# Engineering a Nanobody Against a PqqD Family Protein

The target is a PqqD family protein from Methylomarinovum.

Target sequence: MNRQQRYHIPDYVLFQQLENETVLLNLEDGYYYGLDDLGTRIWQMLKQGDSLGECLEWILENYEVSPEQAEKDLEALIRHMTEKGLIEPAGS

Starting nanobody, numbered sequentially along the chain: QVQLQESGGGSVQPGGSLTLSCAASGYTEDILLMGWFRQAPGKENEGVAAITVETDNITYADSVKGRFTISRDNAKDTVYLRMNSLKPEDTAIYYCASIVIRRGSYRLDAYWGQGTQVTVSS

Computed backbone of the complex, before any changes:
């Protein structure tokens, strides 16, 4: 994992937060995705410009999980959102 | 359950204008966002415009920016698509869509209207 990597939200992605969850819509293809409370917090951090390393640190501070499992789970979330066009790498 | 009813489609000449309406009924308090999609003959469905219900954030497809305007009636659960400077490539069936959250389970569902035809030709 590149811990310095940052992301931005494409202009064609809409979001709406309801309580502790978020819906994302990619207008280009109609794909929509729901984030639970953990996913919502990570997404908010990415939107603010936080790096993957900062996201990982937040997970480890707030959850009882091994660093290896937290990194795996974060990578899977980032891969999924990137593949569906919901986020893009910044500074590419 | 949410039901969507489109109206306002028709035939116009290039350069003309139309306004589409989409009225939502049923459990409309659960709607998070509404939008317009279109499908031209032989092409896949594509997004045109969408708006969030609570925050009125809007996005458009690049192909319609500056020509189309999405808006919402705050009290009536109705979304509009004002289409100006229409081109032959805008010819399609236009569908209204909504994304709703089911209270209690927090599951997302999408609902679609039946579609309204827009034809732009001389």
């Amino acid at each position: 994992m590149n811990r310095q990597q940052r992301y931005h939200i494409p202009d064609y992605v809409l979001f709406q937060q309801l309580e502790n969850e978020t819906v994302l819509l990619n207008l280009e293809d109609g794909y929509y995705y729901g984030l639970d409370d953990l996913g919502t917090r990570i997404w908010q951090m990415l939107k603010q410009g936080d790096s993957l390393g900062e996201c990982l640190e937040w997970i480890l501070e707030n959850y009882e999980v091994s660093p290896e499992q937290a990194e795996k789970d974060l990578e899977a979330l980032i891969r999924h959102m990137t593949e569906k066009g919901l986020i893009e790498p910044a500074g590419s | 359950q949410v039901q969507l009813q489109e109206s306002g489609g028709g035939s116009v000449q290039p350069g003309g204008s139309l306004t589409l309406s989409c009225a939502a009924s049923g459990y409309t308090e659960d709607i998070l966002l509404m939008g317009w999609f279109r499908q031209a003959p032989g092409k896949e469905n594509e997004g045109v415009a969408a708006i969030t219900v609570e925050t009125d954030n809007i996005t458009y497809a690049d192909s319609v920016k500056g020509r189309f305007t999405i808006s919402r009636d705050n009290a009536k659960d109705t979304v509009y698509l004002r289409m100006n400077s229409l081109k032959p490539e805008d010819t399609a069936i236009y569908y209204c869509a909504s994304i709703v959250i089911r209270r209690g389970s927090y599951r997302l569902d999408a609902y679609w209207g039946q579609g309204t035809q827009v034809t732009v030709s001389s």

All structures and changes in binding described here are computational predictions, not measurements.

## Mutant 1: Thr52→Val and Asn57→Trp

In the binder's CDR2, Thr52 rests against target Leu14 and Gln16, while Asn57 grazes that leucine. Together, the mutations are predicted to make the nanobody bind far worse than the starting design, which remains the baseline. No reliable bound structure emerges. Losing a hydroxyl or adding a bulky indole could each be responsible.

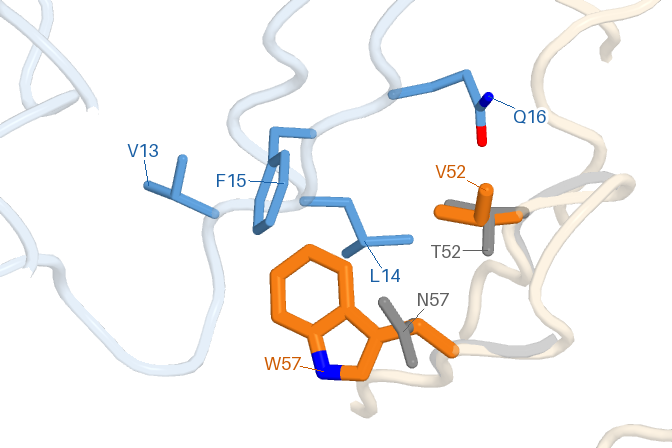
Thr52→Val and Asn57→Trp near target Val13, Leu14, Phe15 and Gln16, with old side chains gray, new ones orange and target residues blue. Here and below, any dashes link polar atoms that lie close in one sampled model; a bond that most other predictions lack is treated as absent in the text.

## Mutant 2: Thr55→Ile and Arg103→Gln

Thr55 in CDR2 hydrogen-bonds to target Gln16, and Arg103 in CDR3 lies against target Leu18. Compared with the baseline, the pair produces looser predicted binding and is discarded. Neither new residue holds a steady contact, although binder Leu33 reaches target Leu14 and binder Asn57 bonds to the backbone of target Phe15. Isoleucine cannot replace threonine's side-chain hydrogen bond, but either mutation may contribute.

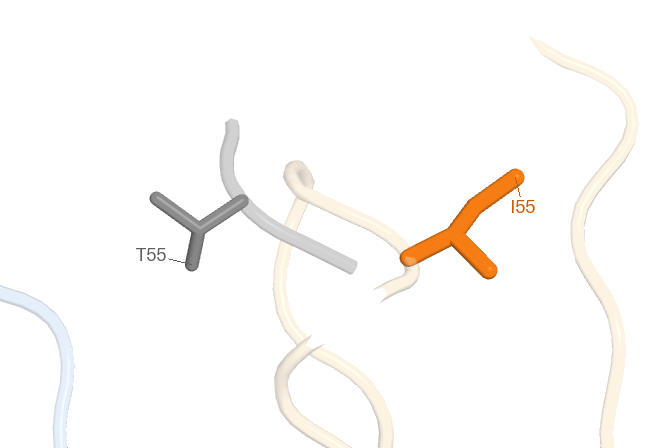
Thr55→Ile, with the old binder superimposed on the new pose.

## Mutant 3: Ala50→Val and Ile99→Leu

Ala50 in CDR2 lightly contacts target Leu14, Leu25 and Leu27; Ile99 in CDR3 packs against target Leu25 and Tyr32. The prediction is greatly reduced binding, so the baseline stands. The mutant cannot be placed confidently on the target. Both mutations preserve hydrophobicity, which suggests a problem of shape at one or both sites.

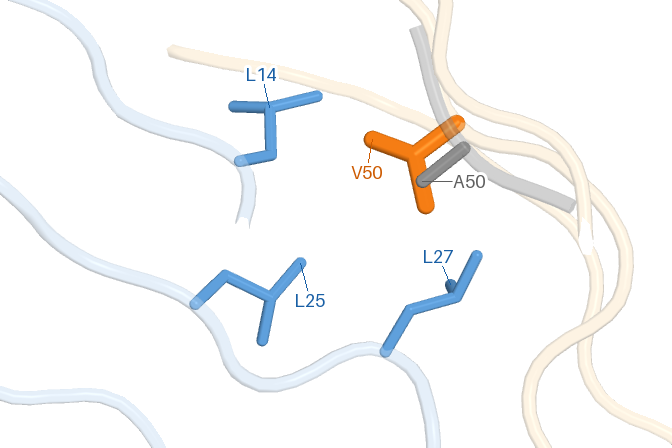
Ala50→Val beside target Leu14, Leu25 and Leu27.

## Mutant 4: Ala110→Pro

Ala110 in CDR3 sits against target Tyr32. Proline here is expected to weaken binding and is not kept. The tyrosine contact survives and binder Glu54 meets target Gln16, but the backbone hydrogen bond between framework Gly47 and target Leu27 disappears. Proline's constrained backbone may shift how the whole binder sits.

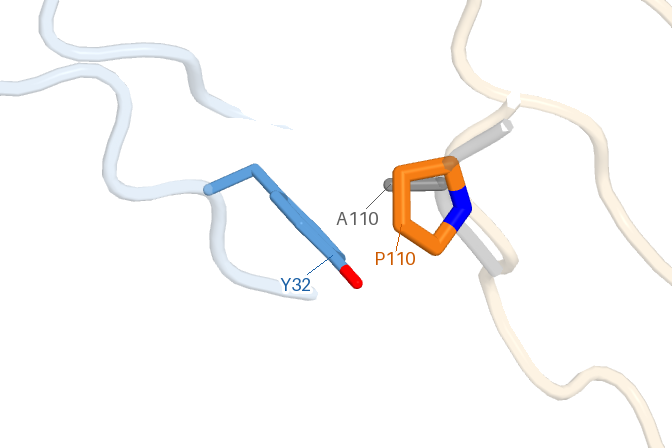
Ala110→Pro beside target Tyr32.

## Mutant 5: Tyr106→His and Ala110→Val

Within CDR3, Tyr106 leans on target Glu21 and Ala110 on target Tyr32. Benchmarked against the baseline, this mutant ranks about equally for predicted binding and is not adopted. His106 adds a hydrogen bond to the glutamate, while Val110 preserves the tyrosine contact. The mutations could both be neutral, or their effects could cancel.

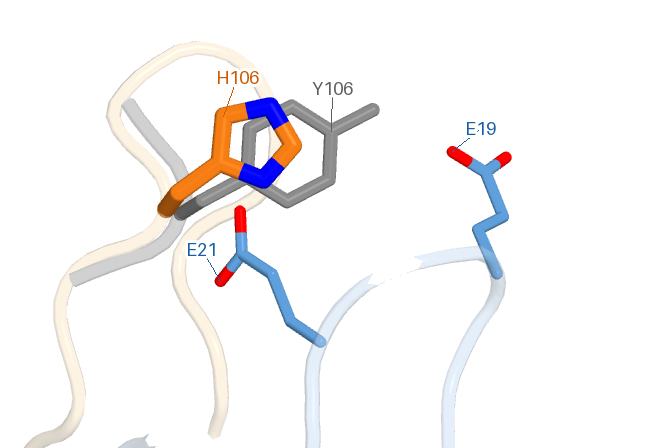
Tyr106→His near target Glu19 and Glu21.

## Mutant 6: Tyr106→His

Binder Tyr106, which contacts target Glu21, now changes alone. Following this mutation, the nanobody is predicted to bind more tightly, and it becomes the baseline. His106 both packs against and hydrogen-bonds to the glutamate, while binder Leu33 gains contact with target Leu14 and Val23. The smaller ring probably positions a donor well for the carboxylate. By implication, Val110 offsets this benefit in mutant 5.

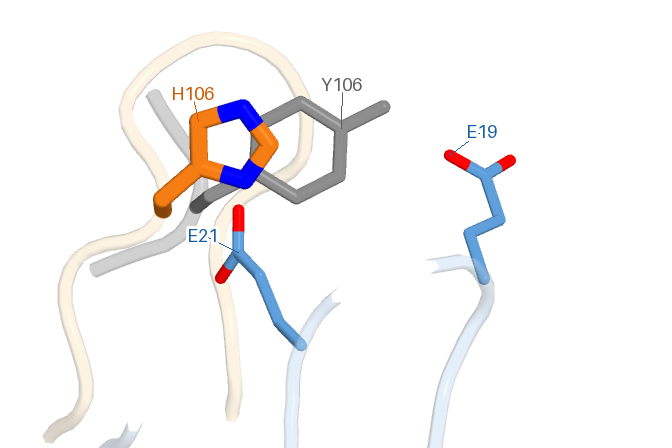
Tyr106→His with target Glu19 and Glu21 alongside.

## Mutant 7: Asn57→Val, Thr59→Trp, Arg103→Gly and Leu108→Ser

In CDR2, Asn57 skims target Leu14, while Thr59 bonds to the backbone of target Asp11 and contacts target Leu14 and Leu27. In CDR3, Arg103 now brushes target Glu19, and Leu108 covers target Val23 and Tyr32. These mutations make the modelled binding far worse and are dropped. No dependable pose results. Crowding at 59, lost hydrophobic packing at 108 and a more flexible CDR3 are all plausible causes.

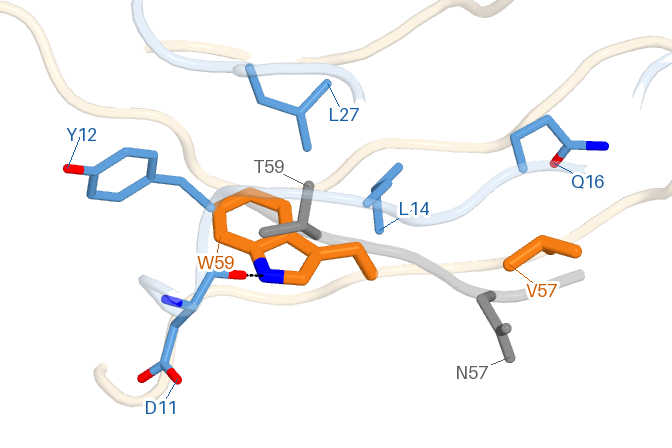
Thr59→Trp and Asn57→Val near target Asp11, Tyr12, Leu14, Gln16 and Leu27.

## Mutant 8: Ala50→Val

Binder Ala50 just reaches target Leu14, Leu25 and Leu27. Relative to the baseline, valine alone produces much looser predicted binding, so alanine stays. Once more, the bound arrangement is uncertain. The space beside these leucines seems too tight for a branched side chain, which could also account for mutant 3.

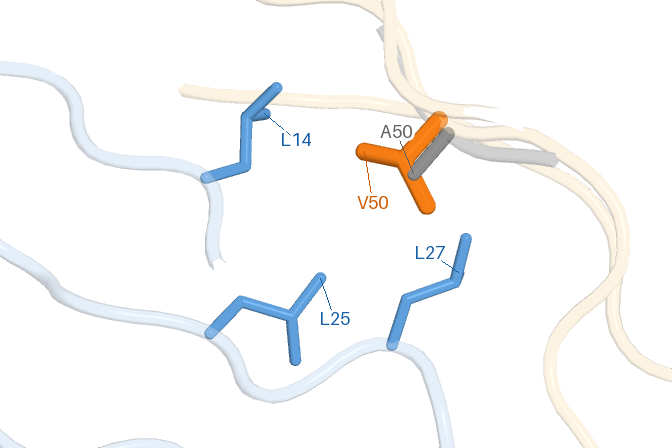
Ala50→Val facing target Leu14, Leu25 and Leu27.

## Mutant 9: Asn57→Trp

Binder Asn57 makes only glancing contact with target Leu14. The computed verdict on tryptophan is sharply reduced binding, and the baseline is retained. The indole does pack against target Leu14 and Phe15, so the contacts do not explain the loss. Its bulk may be hard to accommodate, and this mutation could suffice to explain mutant 1.

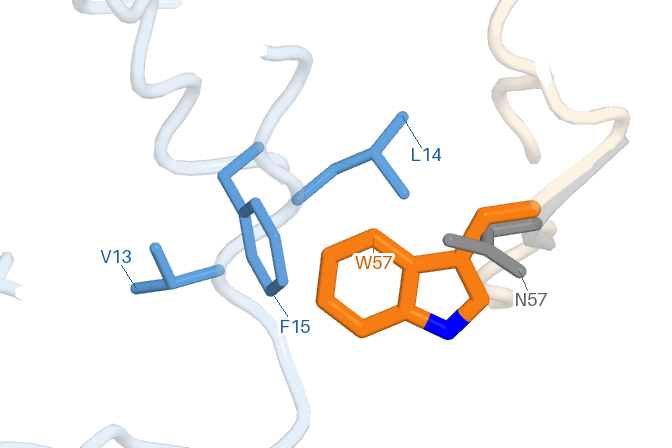
Asn57→Trp beside target Val13, Leu14 and Phe15.

## Mutant 10: Asp109→Thr

Asp109 in CDR3 lies at the fringe of target Tyr32. The mutation is expected to leave binding about as it is, and is not carried forward. Thr109 makes the same marginal contact, suggesting that the negative charge here matters little.

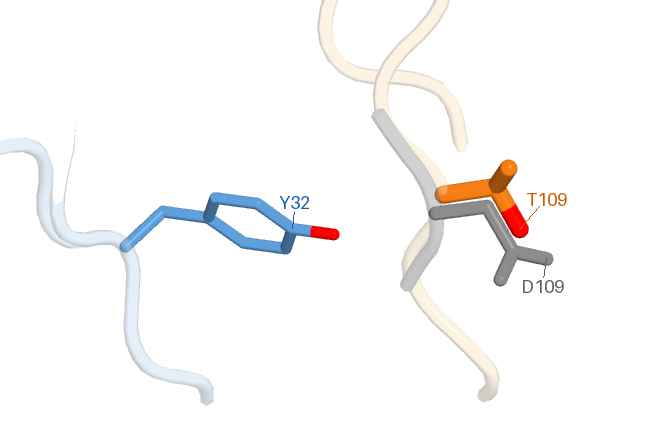
Asp109→Thr near target Tyr32.

## Mutant 11: Val53→Leu

Val53 in CDR2 scarcely reaches target Gln16. The leucine mutant ranks about level with the baseline for predicted binding, so valine remains. Leu53 has no stable target contact, and a hydrogen bond from the backbone of binder Ala110 to target Tyr32 is lost, apparently at little cost.

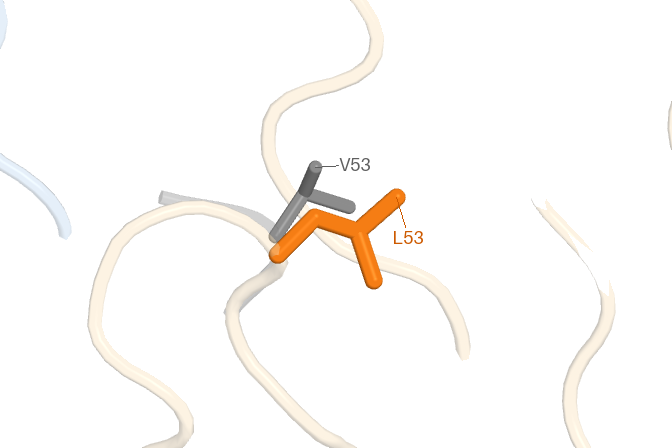
Val53→Leu in the binder.

## Mutant 12: Leu32→Lys, Ile51→Leu, His106→Met and Asp109→Asn

Leu32 in CDR1 nestles against target Gln16, Leu18 and Val23, and binder His106 bonds to target Glu21. Binder Ile51 and Asp109 graze target Leu14 and Tyr32, respectively. With these mutations, the nanobody is predicted to bind far less tightly, and none is kept.

Lys32 retains only target Leu18. Met106 touches target Glu21 and Gly34 without a hydrogen bond, while positions 51 and 109 stay peripheral. Binder Leu108 gains target Tyr33, but binder Ala110 loses its backbone bond to target Tyr32. Placing a charge on a largely hydrophobic patch and removing histidine's bond are likely costs, though neither is isolated.

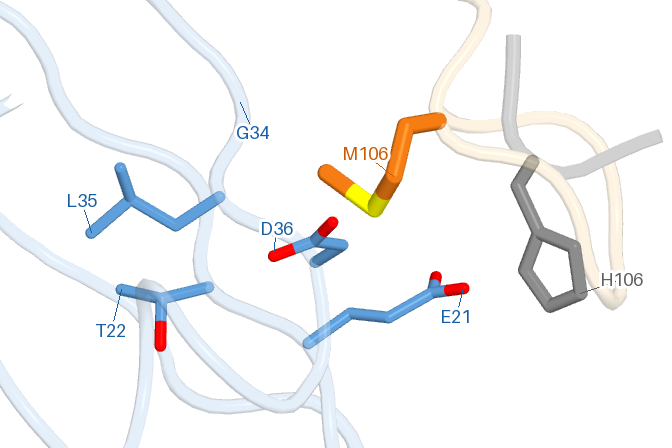
His106→Met near target Glu21, Thr22, Gly34, Leu35 and Asp36.

## Mutant 13: Arg103→Phe

Binder Arg103 only brushes target Glu19. Phenylalanine makes the predicted binding far worse, so arginine stays. Phe103 finds no lasting partner, and binder Leu33 loses contact with target Leu14. These small changes hardly explain so large an effect. Arginine may offer favorable charge near the glutamate, or simply suit an exposed site better.

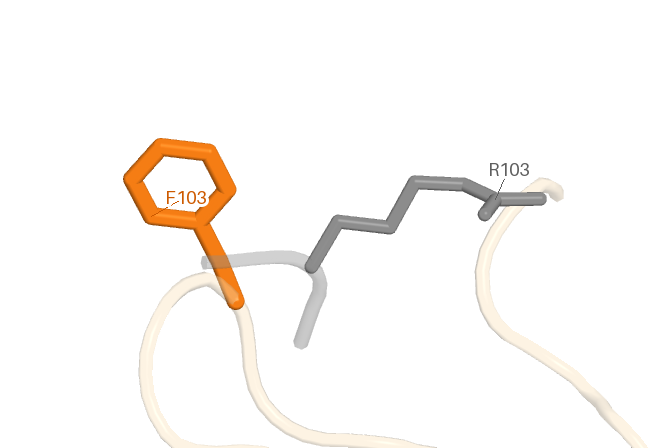
Arg103→Phe, with the old binder superimposed on the new pose.

## Mutant 14: Thr55→Asp

Binder Thr55 hydrogen-bonds to target Gln16. Compared with the baseline, aspartate produces tighter predicted binding and is carried forward. Asp55 bonds to the glutamine through both its side chain and its backbone, and binder Thr52 and the Glu54 backbone join in. The carboxylate, a good acceptor for glutamine's amide, may help organize CDR2 around it.

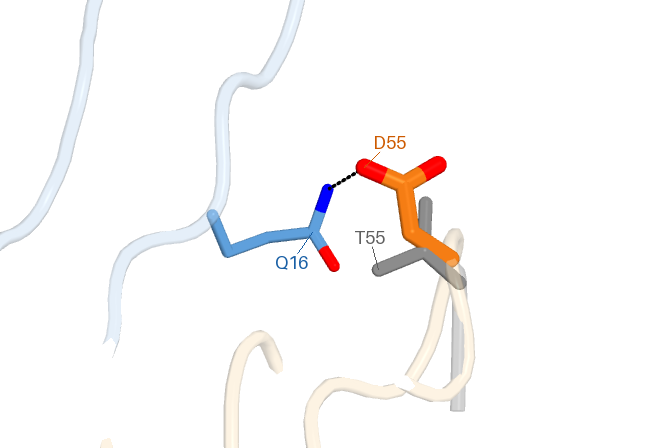
Thr55→Asp beside target Gln16.

## Mutant 15: Asp30→Glu

Asp30 in CDR1 is in faint contact with target Leu18. The prediction is essentially no change in binding, and the baseline holds. Glu30 remains just as peripheral, so extending the same charge by a methylene apparently reaches nothing useful.

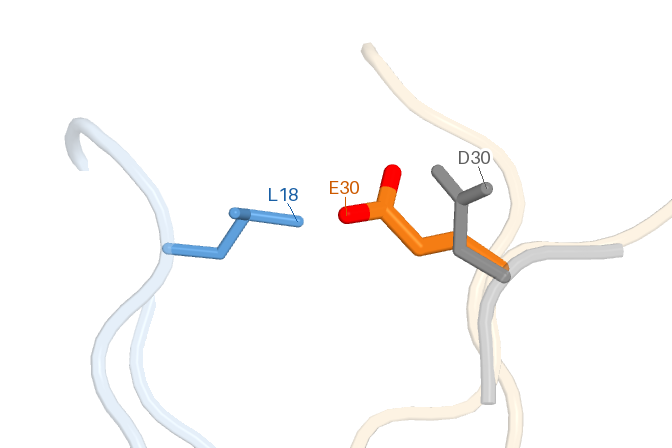
Asp30→Glu near target Leu18.

## Mutant 16: Leu32→Val and Ala110→Arg

Binder Leu32 contacts target Gln16, Leu18 and Val23. Binder Ala110 rests on target Tyr32 and bonds to it through the alanine backbone. The pair is expected to improve binding and becomes the baseline.

Val32 keeps leucine's partners. Arg110 still lies against the tyrosine but now hydrogen-bonds to the backbone of target Gly30. Binder Leu108 gains target Tyr33, while binder Ile99 loses target Leu25. Arginine's length plausibly lets it combine packing with a more distant bond, but either mutation could supply the gain.

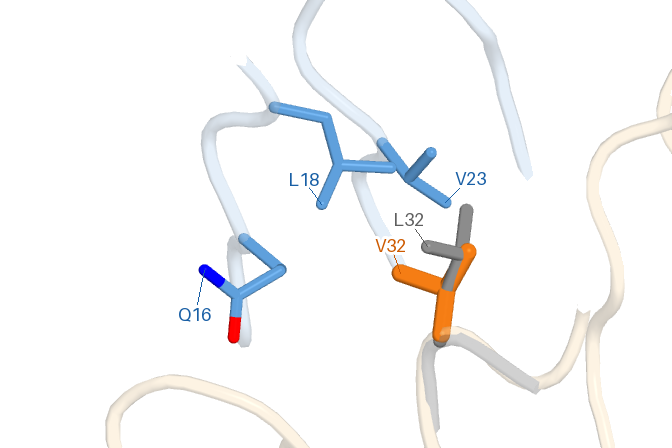
Leu32→Val beside target Gln16, Leu18 and Val23.

## Mutant 17: Leu33→Asp

Leu33 in CDR1 presses against target Leu25. Set against the baseline, the aspartate mutant ranks lower for predicted binding and is discarded. Asp33 contacts target Leu14 instead. Elsewhere, binder Asn57 bonds to the backbone of target Phe15, and binder Ile99 and Arg110 pack against target Leu25 and Gly30, respectively. These additions probably cannot repay the cost of stripping water from a carboxylate among leucines.

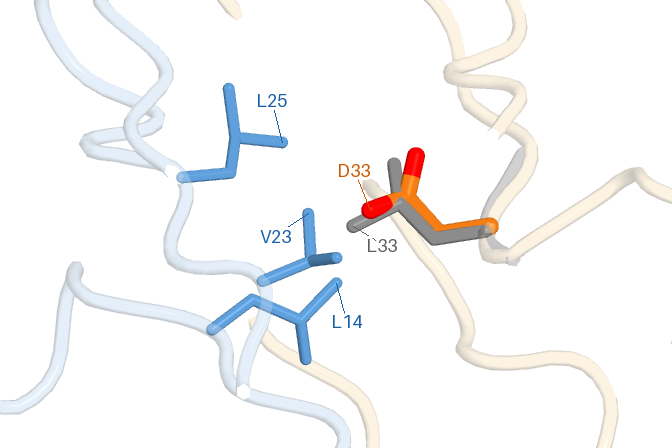
Leu33→Asp near target Leu14, Val23 and Leu25.

## Mutant 18: Asp30→Ser, Leu33→Ile, Glu54→Leu and Ile58→Thr

In CDR1, Asp30 now lacks a steady partner and Leu33 contacts target Leu25. In CDR2, the Glu54 backbone bonds to target Gln16, and Ile58 skims target Leu14. Following these mutations, the nanobody is predicted to bind more tightly, and all are kept.

Ile33 preserves its predecessor's contact, Leu54 keeps the backbone bond and adds packing against the glutamine, and Ser30 and Thr58 remain peripheral. The binder's Val53 backbone gains a hydrogen bond to target Gln16 as binder Thr52 and Asp55 lose theirs. Binder Ile99 and Ile101 regain target Leu25 and Leu18, respectively. Better nonpolar packing may outweigh the lost bonds, though no single mutation can be credited.

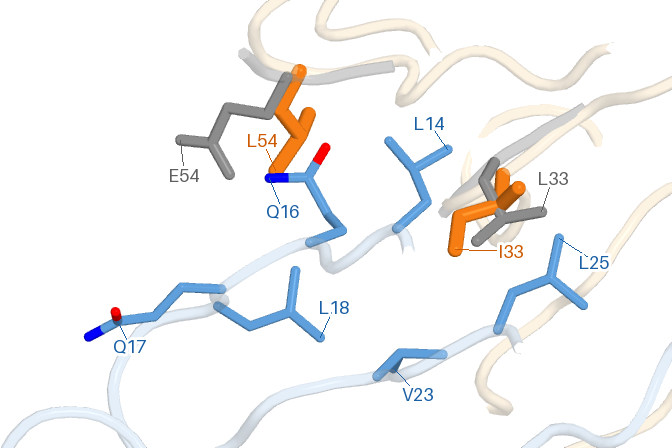
Glu54→Leu and Leu33→Ile near target Leu14, Gln16, Gln17, Leu18, Val23 and Leu25.

## The resulting design

Mutant 18 is the best design overall, with a confidently modelled interface and far better predicted binding than the start. It carries Asp30→Ser, Leu32→Val, Leu33→Ile, Glu54→Leu, Thr55→Asp, Ile58→Thr, Tyr106→His and Ala110→Arg.

Final sequence: QVQLQESGGGSVQPGGSLTLSCAASGYTESIVIMGWFRQAPGKENEGVAAITVLDDNTTYADSVKGRFTISRDNAKDTVYLRMNSLKPEDTAIYYCASIVIRRGSHRLDRYWGQGTQVTVSS

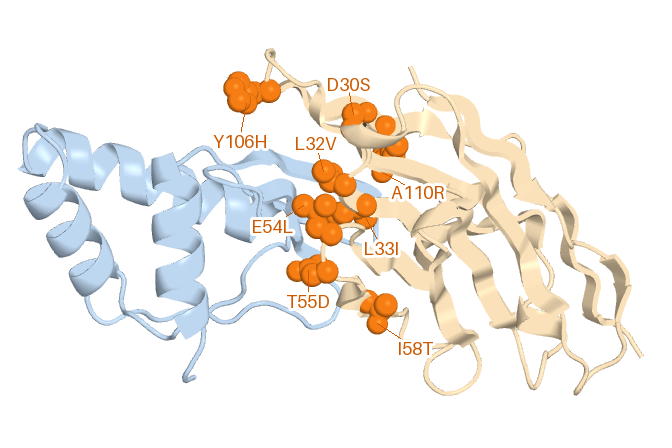
The final complex, with the target pale blue, the binder pale orange and side chains that differ from the start as orange spheres.

## What the target wants from a binder

The predictions favor aliphatic side chains over the target's hydrophobic strands. Binder Val32, Ile33, Ile99 and Leu108 together cover target Val23, Leu25, Tyr32 and Tyr33. At the adjoining loops, binder Ile101 meets target Leu18, while framework Phe37 and the Gly47 backbone hold target Leu27. Binder Thr52 and Thr59 lie against target Leu14.

Around this core, they favor matched polar partners. Binder His106 bonds to target Glu21, and binder Arg110 to the backbone of target Gly30. Target Asp11 takes a backbone hydrogen bond from binder Thr59 and a salt bridge from framework Lys65. CDR2 engages target Gln16: aspartate at 55 helps when introduced, although the final bonds come from the backbone at 53 and 54.

The predictions also favor keeping the binder's small Ala50 and polar Asn57 and Arg103, showing that a residue with little contact is not always free to change. They argue against valine at 50, tryptophan at 57, phenylalanine at 103, aspartate at 33 and proline at 110.